Scientist: The target is a YjeF C-terminal domain-containing protein from Dialister, possibly just one domain of it: MSITGKVPEIMVSSIGEKNCFFVSDVEPVLQKLKSYNVVALGTGIGRHLQTQLFVKELLLKINGTVILDADALYAIASLHISLKELPGQFILTPHVGEFARLINKEVVEVEQNRIEWARLYAQENQVVLVLKGYPTVTATPLGEVFVNSTGNPGMATGGMGDVLTGVISSLYGQEMELDKAAVAGVYMHSLAADLLAEEKGVGFTASEVAEKIPQSRMLISEK

The starting design is a 64-residue minibinder: MEFSYTLEEHYDENGNYRISVTVPDPDPDPPEYYRVRFFNMSKGEALERVDKFIESLKERARRR

Co-folded model of the target and the binder:
Amino acid sequence: MSITGKVPEIMVSSIGEKNCFFVSDVEPVLQKLKSYNVVALGTGIGRHLQTQLFVKELLLKINGTVILDADALYAIASLHISLKELPGQFILTPHVGEFARLINKEVVEVEQNRIEWARLYAQENQVVLVLKGYPTVTATPLGEVFVNSTGNPGMATGGMGDVLTGVISSLYGQEMELDKAAVAGVYMHSLAADLLAEEKGVGFTASEVAEKIPQSRMLISEK
Amino acid sequence: MEFSYTLEEHYDENGNYRISVTVPDPDPDPPEYYRVRFFNMSKGEALERVDKFIESLKERARRR
Repeated sequence: MSITGKVPEIMVSSIGEKNCFFVSDVEPVLQKLKSYNVVALGTGIGRHLQTQLFVKELLLKINGTVILDADALYAIASLHISLKELPGQFILTPHVGEFARLINKEVVEVEQNRIEWARLYAQENQVVLVLKGYPTVTATPLGEVFVNSTGNPGMATGGMGDVLTGVISSLYGQEMELDKAAVAGVYMHSLAADLLAEEKGVGFTASEVAEKIPQSRMLISEK
Repeated sequence: MEFSYTLEEHYDENGNYRISVTVPDPDPDPPEYYRVRFFNMSKGEALERVDKFIESLKERARRR
């Protein structure tokens, strides 16, 4: 018996050995994506105009779930891509600078009203929005808002966003609803970082946080 | 004229503190109420963040 079900998620950047994609890559990439439940797009793809056009053309054709971060968010802002009109389901995971660009506001304006801006964007665009920072704010298409403490300075290290993306993807691939996967993922991710900070202080790596996720999930699910 | 909101607090099944605030968004006509849930923080931190959020909303409501 072959159990060749889909792998839960794929990062588009892992499909090639280069960080630049062209519109001609759309169809080959789409074929590769068909075996996955969740697509992570943005990290490691670059900001060249051809890559931005690749993002736009790819998103026009994906019907599934996409987690959008980093350079994908840059493309969406730069090309004014209307996510509401696209066939896929989306979670966006911007930090404050990326989000400010998406809504064409200054970082200061976003920071003064994180909750309200996140709510409006998620509802208006019919997406799940995870506005990373202190605190991390998750907003849903229905206008629900969840505020999660991430006041641990140790989380400001490279790769931490990729860990979060992986946690959310894993939860969704285990058939959790998209907005619940985002909320739970943020919770598990931040709790894992807090456990590490308590154990060894700030200075832990994204890899160490990833290794701690099973423990944080266990604590959240206990009782 | 009046800024109205409600607070609901509880401890979840695992004993973790949670607080929700239901507030008006006056931009829609009629105003739309929405809920903001605060969790994964101490009660003290949650209350401080709720207070800051409410004060910010009151200030914006006065400016409209």

How does it sit?

Colleague: The structures and binding outcomes here are all computed, with no measurements behind them. The binder's third strand pairs backbone to backbone with target V145 and V147. Binder V36, F38 and the helix residue F53 gather around target I115, while binder F39 rests on target F146. Binder D25, R37 and R60 form salt bridges with target R119, E144 and E116, respectively.

Scientist: With N14H/R37T in the binder, is binding tightened or loosened?

Colleague: Tightened, by the look of the prediction. Loop residue N14 only grazes the target, whereas H14 lies against target L219 and I220 and hydrogen-bonds to the S221 backbone. Binder T37 gives up the salt bridge to target E144 but keeps the strand pairing. Either replacement could be responsible, and this candidate becomes the current lead.

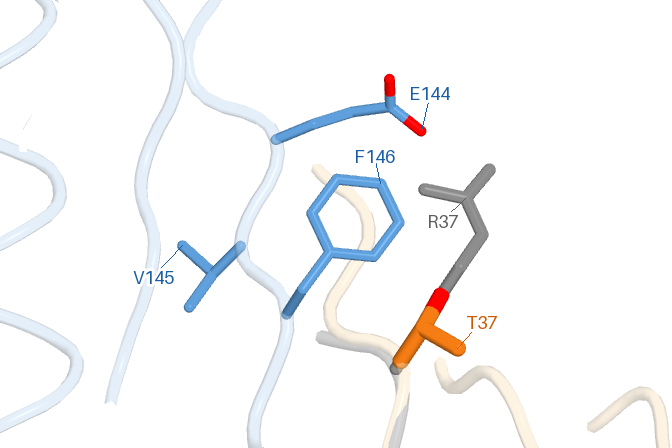
R37T beside target E144, V145 and F146, with the old side chain gray, the new one orange and target residues blue. The close-ups each come from a single predicted structure, whose polar contacts are dashed; the discussion ignores those that don't recur across predictions.

Scientist: I'm deciding whether to order Y17R. Does it bind better or worse than the current lead?

Colleague: Neither; predicted binding is about the same, so the lead stands. Neither side chain at this second-strand position touches the target consistently.

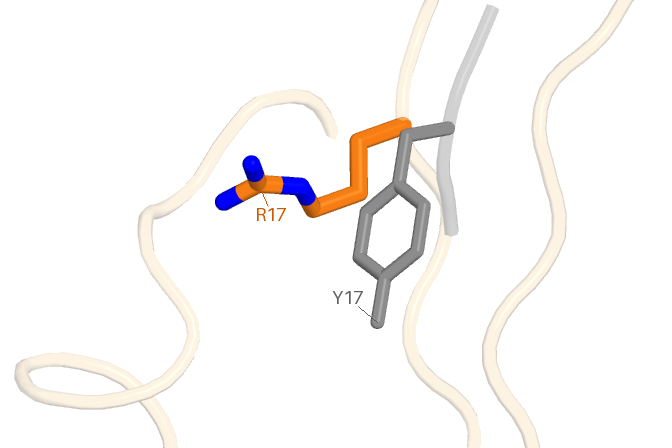
Y17R, with no target residue close enough to draw.

Scientist: Which way does N16R/P24Q/R35P shift affinity?

Colleague: Upward; predicted affinity rises. On the binder's second strand, R16 keeps the hydrogen bond to target L219's backbone and also leans on that residue, while position 24 still has no stable contact. Binder P35 preserves the pairing with target V145 and adds packing against E144. The credit can't be divided, and all three enter the current lead.

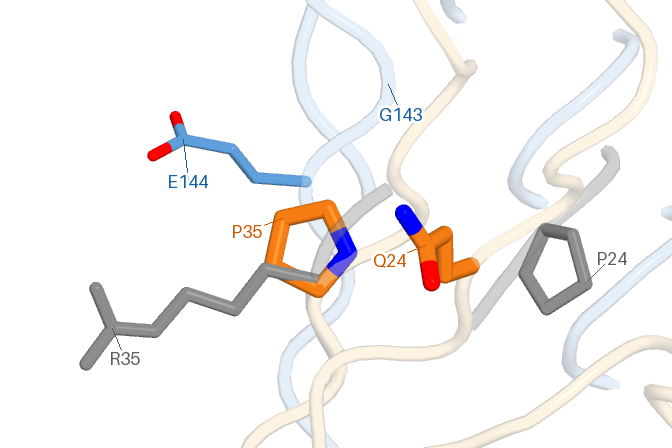
R35P and P24Q, with target G143 and E144.

Scientist: Suppose F38P is introduced. What happens to binding?

Colleague: It is predicted to weaken greatly. Binder F38 covers target I115 and V147, and with proline no reliable bound arrangement emerges. Losing a large hydrophobic side chain and a backbone NH in mid-strand plausibly damages both packing and sheet.

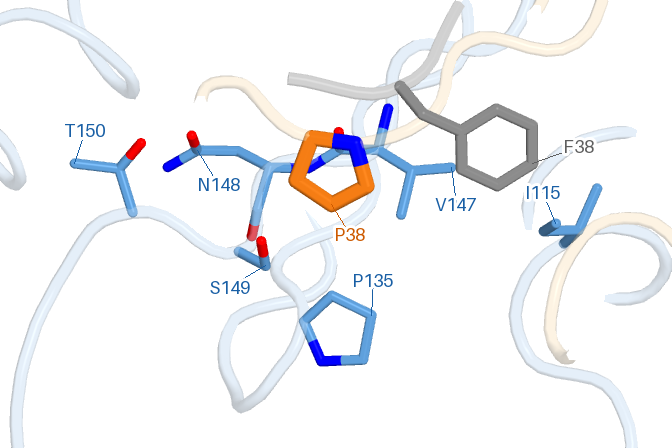
F38P laid onto the earlier design's pose, near target I115, P135 and V147.

Scientist: Does P35D/M41K tighten or loosen binding?

Colleague: It loosens it sharply in the prediction. Binder D35 puts a negative charge beside target E144, where proline packs. In the binder's loop, K41 trades methionine's contacts with target P135 and S149 for T150, G151 and a salt bridge to D194. Repulsion and lost packing may both outweigh that bridge.

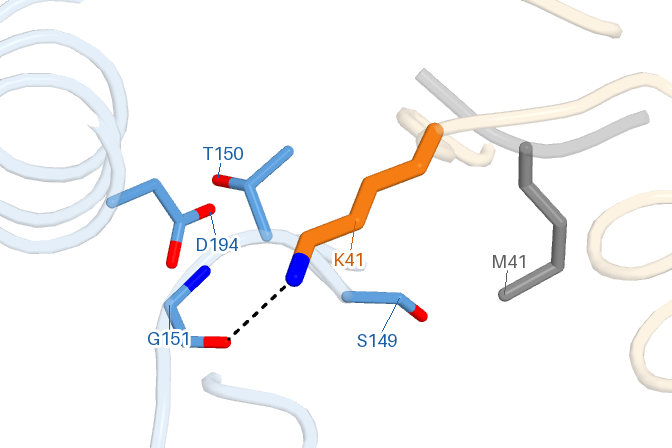
M41K near target T150, G151 and D194, with the old binder laid onto the new pose.

Scientist: Would F39Y/N40S bind better or worse than the current lead?

Colleague: Far worse, as modelled. Binder Y39 still touches target F146 and Y187 but loses N148 and V183, and binder S40 lacks asparagine's hydrogen bond with target S149. The added hydroxyl may suit this largely hydrophobic patch poorly, though neither replacement is isolated.

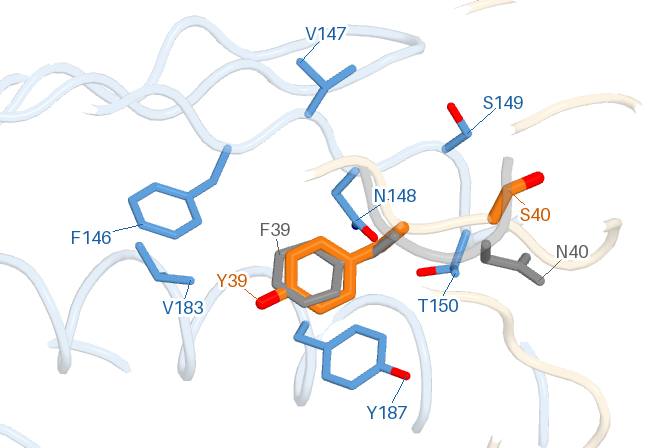
F39Y/N40S among target F146, S149, V183 and Y187.

Scientist: Predict the direction in which E13D/R49V/F53M shifts affinity.

Colleague: Downward; affinity is expected to drop. Binder D13 loses the loop's backbone bond to target K223. In the binder's helix, V49 no longer reaches target P135, and M53 touches only E116, where phenylalanine also covers I115 and R119. Binder V36 and F38 come off target I115 too, so looser packing there may contribute.

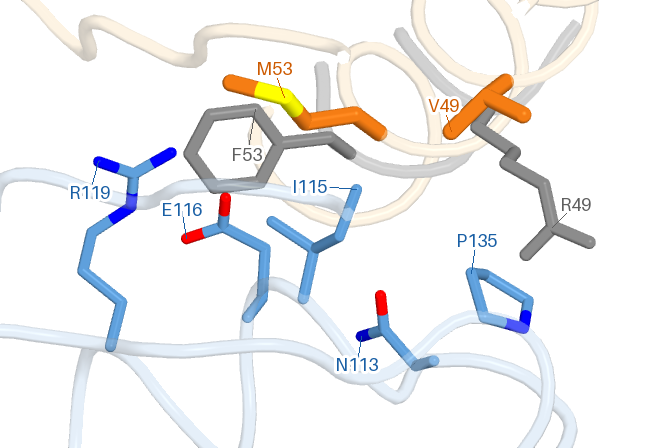
F53M and R49V, with target I115, E116, R119 and P135.

Scientist: What would F38W do to binding?

Colleague: It would weaken it severely, according to the prediction. Tryptophan touches target I115 and V147 just as phenylalanine does, so those contacts don't explain it. The larger ring may nudge its neighbors, since binder F39 loses a hydrogen bond with target S149 and binder M41 leaves target P135.

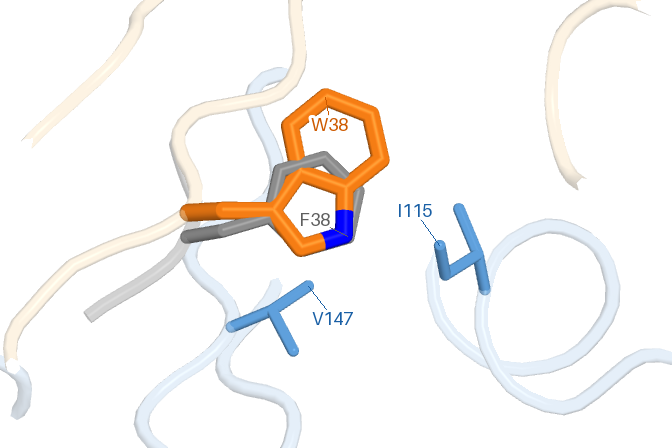
F38W against target I115 and V147.

Scientist: With N40V/M41W, is binding tighter or looser?

Colleague: Much looser, by the computed result. Binder V40 loses the hydrogen bond with target S149, and binder W41 rests on target T150 instead of P135 and S149. Binder E13, H14 and R16 lose hydrogen bonds as well, suggesting that hydrophobic bulk in this loop shifts the wider fit.

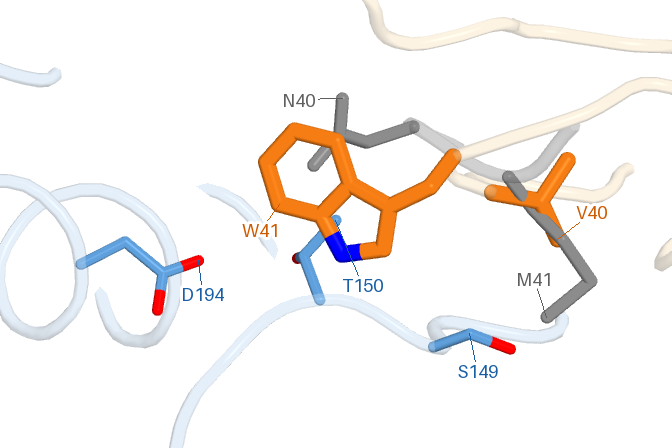
N40V/M41W near target S149, T150 and D194, with the old binder laid onto the new pose.

Scientist: If I order R16H/V36M/E45F, should I expect better or worse binding?

Colleague: Worse; predicted binding drops steeply. Binder H16 loses arginine's hold on target L219, and binder M36 keeps target V145 but loses I115. Helix position 45 has no lasting contact before or after. Either loss could matter, but their shares are unknown.

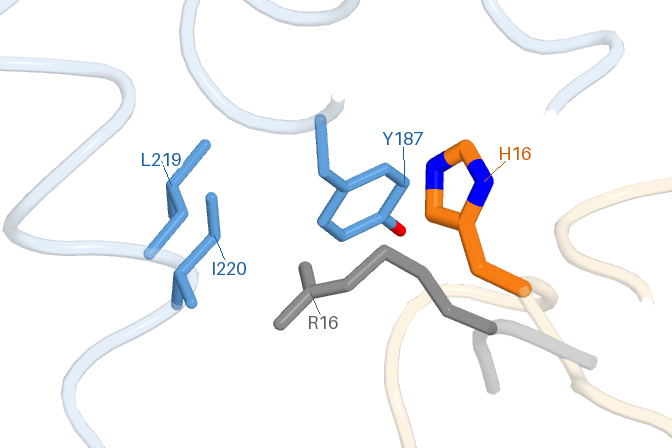
R16H with target Y187, L219 and I220.

Scientist: In which direction does E13H/F53M move affinity?

Colleague: Neither; computed affinity is about unchanged, and the lead stays. Binder H13 lies against target E222 and K223 without the former backbone bond. Binder M53 loses target E116 and R119 but here retains I115, while binder L57 picks up E116. Methionine thus seems tolerable, hinting that the earlier F53M candidate suffers from its other replacements or their combination.

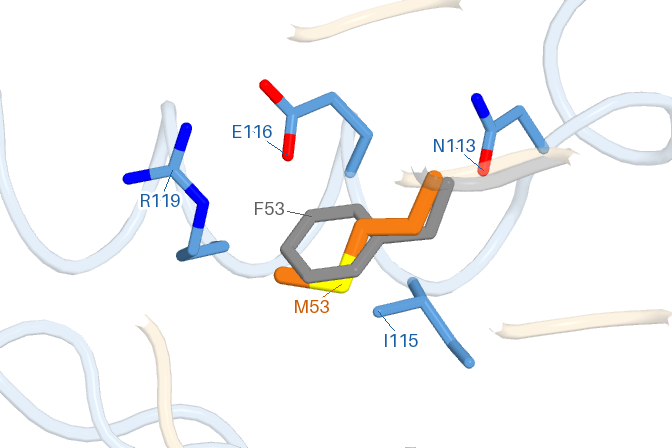
F53M beside target N113, I115, E116 and R119.

Scientist: Suppose the binder carries P35K/R49E/S56A. What happens?

Colleague: Little change is predicted, so these aren't kept. Binder K35 preserves proline's contacts with target E144 and V145. In the binder's helix, E49 leaves target P135 and A56 loses the hydrogen bond to target N113, which suggests those contacts are dispensable or compensated.

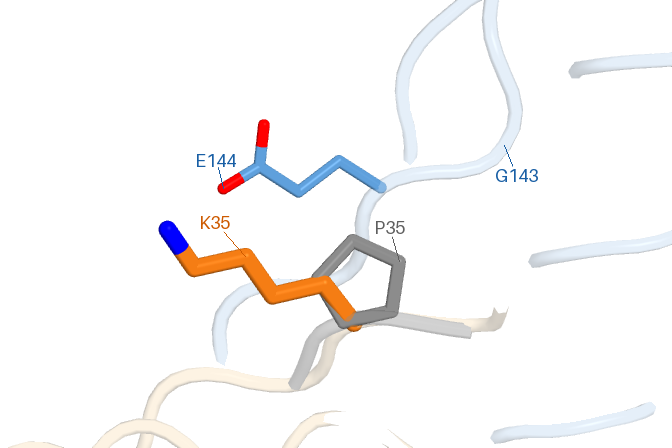
P35K next to target G143 and E144.

Scientist: Is binding tightened or loosened by V36A/F53L?

Colleague: Loosened a great deal, the prediction says. Both smaller side chains lose target I115, and binder P35 loses its backbone pairing with target V145. Thinning this hydrophobic cluster probably unsettles the strand, though neither replacement can be blamed alone.

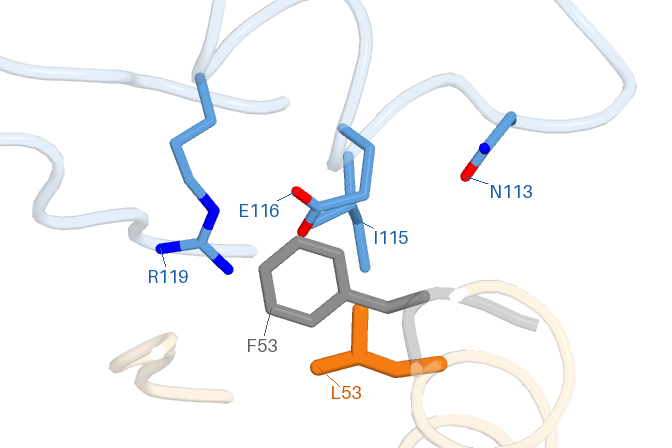
F53L with target N113, I115, E116 and R119.

Scientist: Does D12N bind better or worse than the current lead?

Colleague: Better; modelled binding improves. On the binder's first strand, D12 merely brushes target K223, whereas N12 hydrogen-bonds to the backbone of target L219 and S221. An amide can donate to backbone carbonyls and a carboxylate cannot, which likely explains the gain. Nearby hydrogen bonds rearrange, and binder R18 gains a salt bridge to target E222. This becomes the current lead.

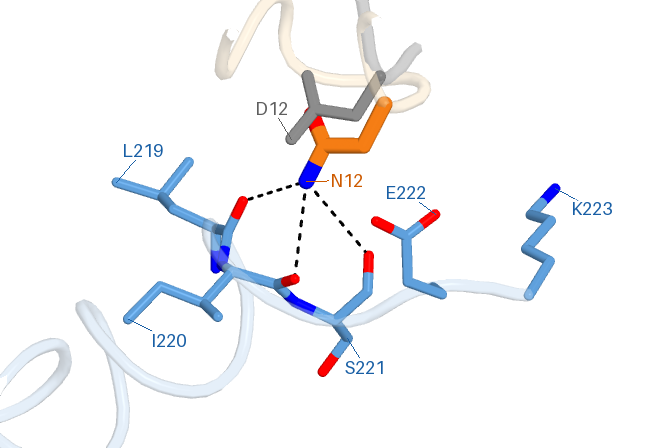
D12N alongside target L219 through K223.

Scientist: Which way would F39V shift affinity?

Colleague: Downward; predicted affinity falls. Valine keeps the strand's backbone bonds and touches target Y187, but loses F146, N148 and V183. Binder N40 also lets go of target T150 and Y187. Valine seems too small to fill the ring's place.

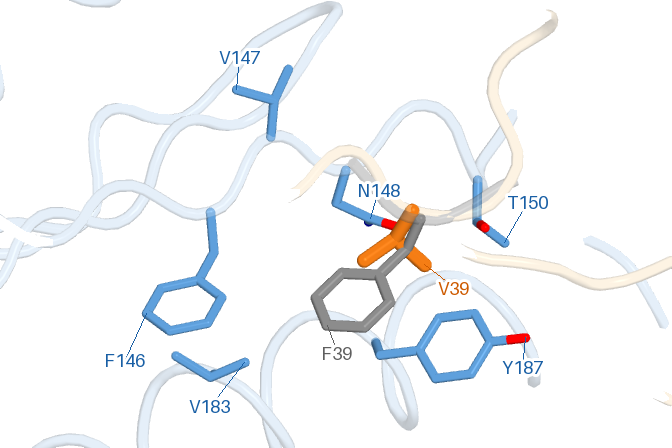
F39V amid target F146, N148, V183 and Y187.

Scientist: What happens to binding with F53H?

Colleague: It is expected to weaken greatly. Histidine still meets target I115 and E116 but loses R119, and binder F38 slips off target I115. A smaller, polar ring probably supports the hydrophobic cluster poorly.

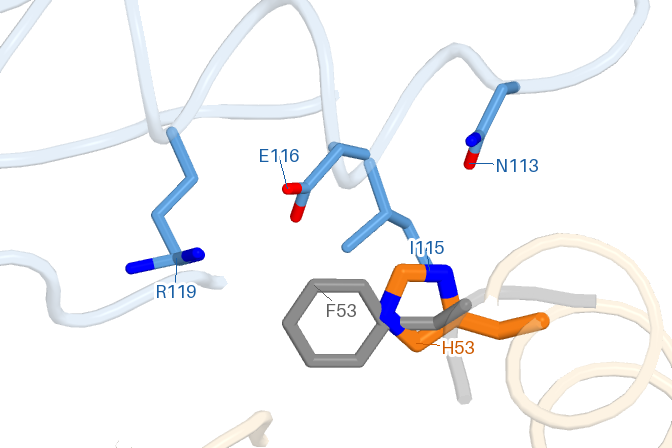
F53H near target N113, I115, E116 and R119.

Scientist: With H14V/V36F, is binding tightened or loosened?

Colleague: Loosened drastically, as predicted. Binder V14 still touches target L219 but loses the hydrogen bond to M218's backbone, and the polar links from binder N12 and R18 vanish too. Binder F36 meets target I115 and V145 as valine does, though it may crowd them. The two effects can't be separated.

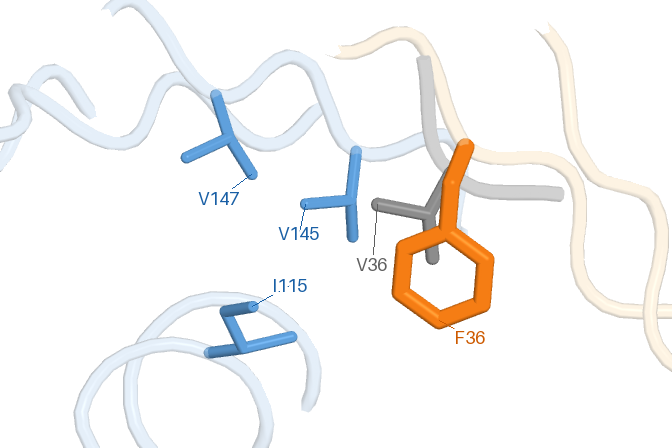
V36F against target I115, V145 and V147.

Scientist: Which design is best overall?

Colleague: The one carrying D12N/N14H/N16R/P24Q/R35P/R37T. It is predicted to bind far better than the start, with a confidently modelled interface: MEFSYTLEEHYNEHGRYRISVTVQDPDPDPPEYYPVTFFNMSKGEALERVDKFIESLKERARRR

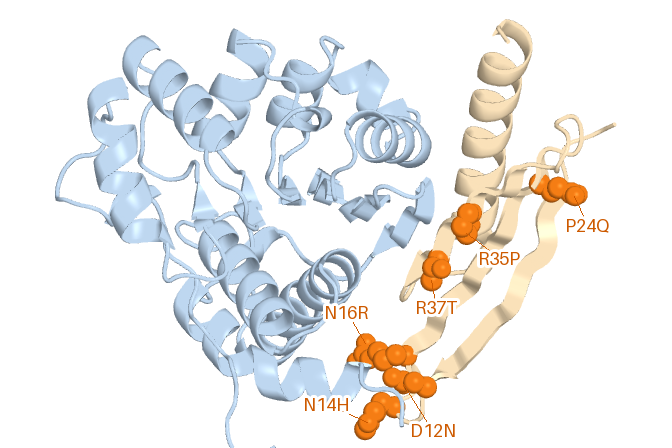
The final complex, with the target pale blue, the binder pale orange and side chains that differ from the start as orange spheres.

Scientist: What does this target want from a binder?

Colleague: The predictions favor a strand paired with target V145, V147 and S149, backed by closely fitted hydrophobic side chains. That means valine at binder 36 and phenylalanines at 38 and 53 around target I115, plus phenylalanine at binder 39 against target F146, V183 and Y187. Binder N40 and M41 are worth keeping, as every candidate changing them fares far worse, although always with another replacement present.

Each predicted gain includes a change around the binder's first hairpin, facing target M218 to K223. Asparagine at binder 12 and histidine at 14 can donate hydrogen bonds to the target's backbone there, and arginine at 16 reaches target L191 in the final design. Only D12N shows its benefit alone.

Binder positions 17, 35 and 56 appear to allow some variation, and methionine at 53 passes in one combination. The predictions argue against proline or tryptophan at 38, valine at 39 and histidine at 53. Less certainly, they also disfavor resizing binder V36 or placing an acidic side chain beside target E144.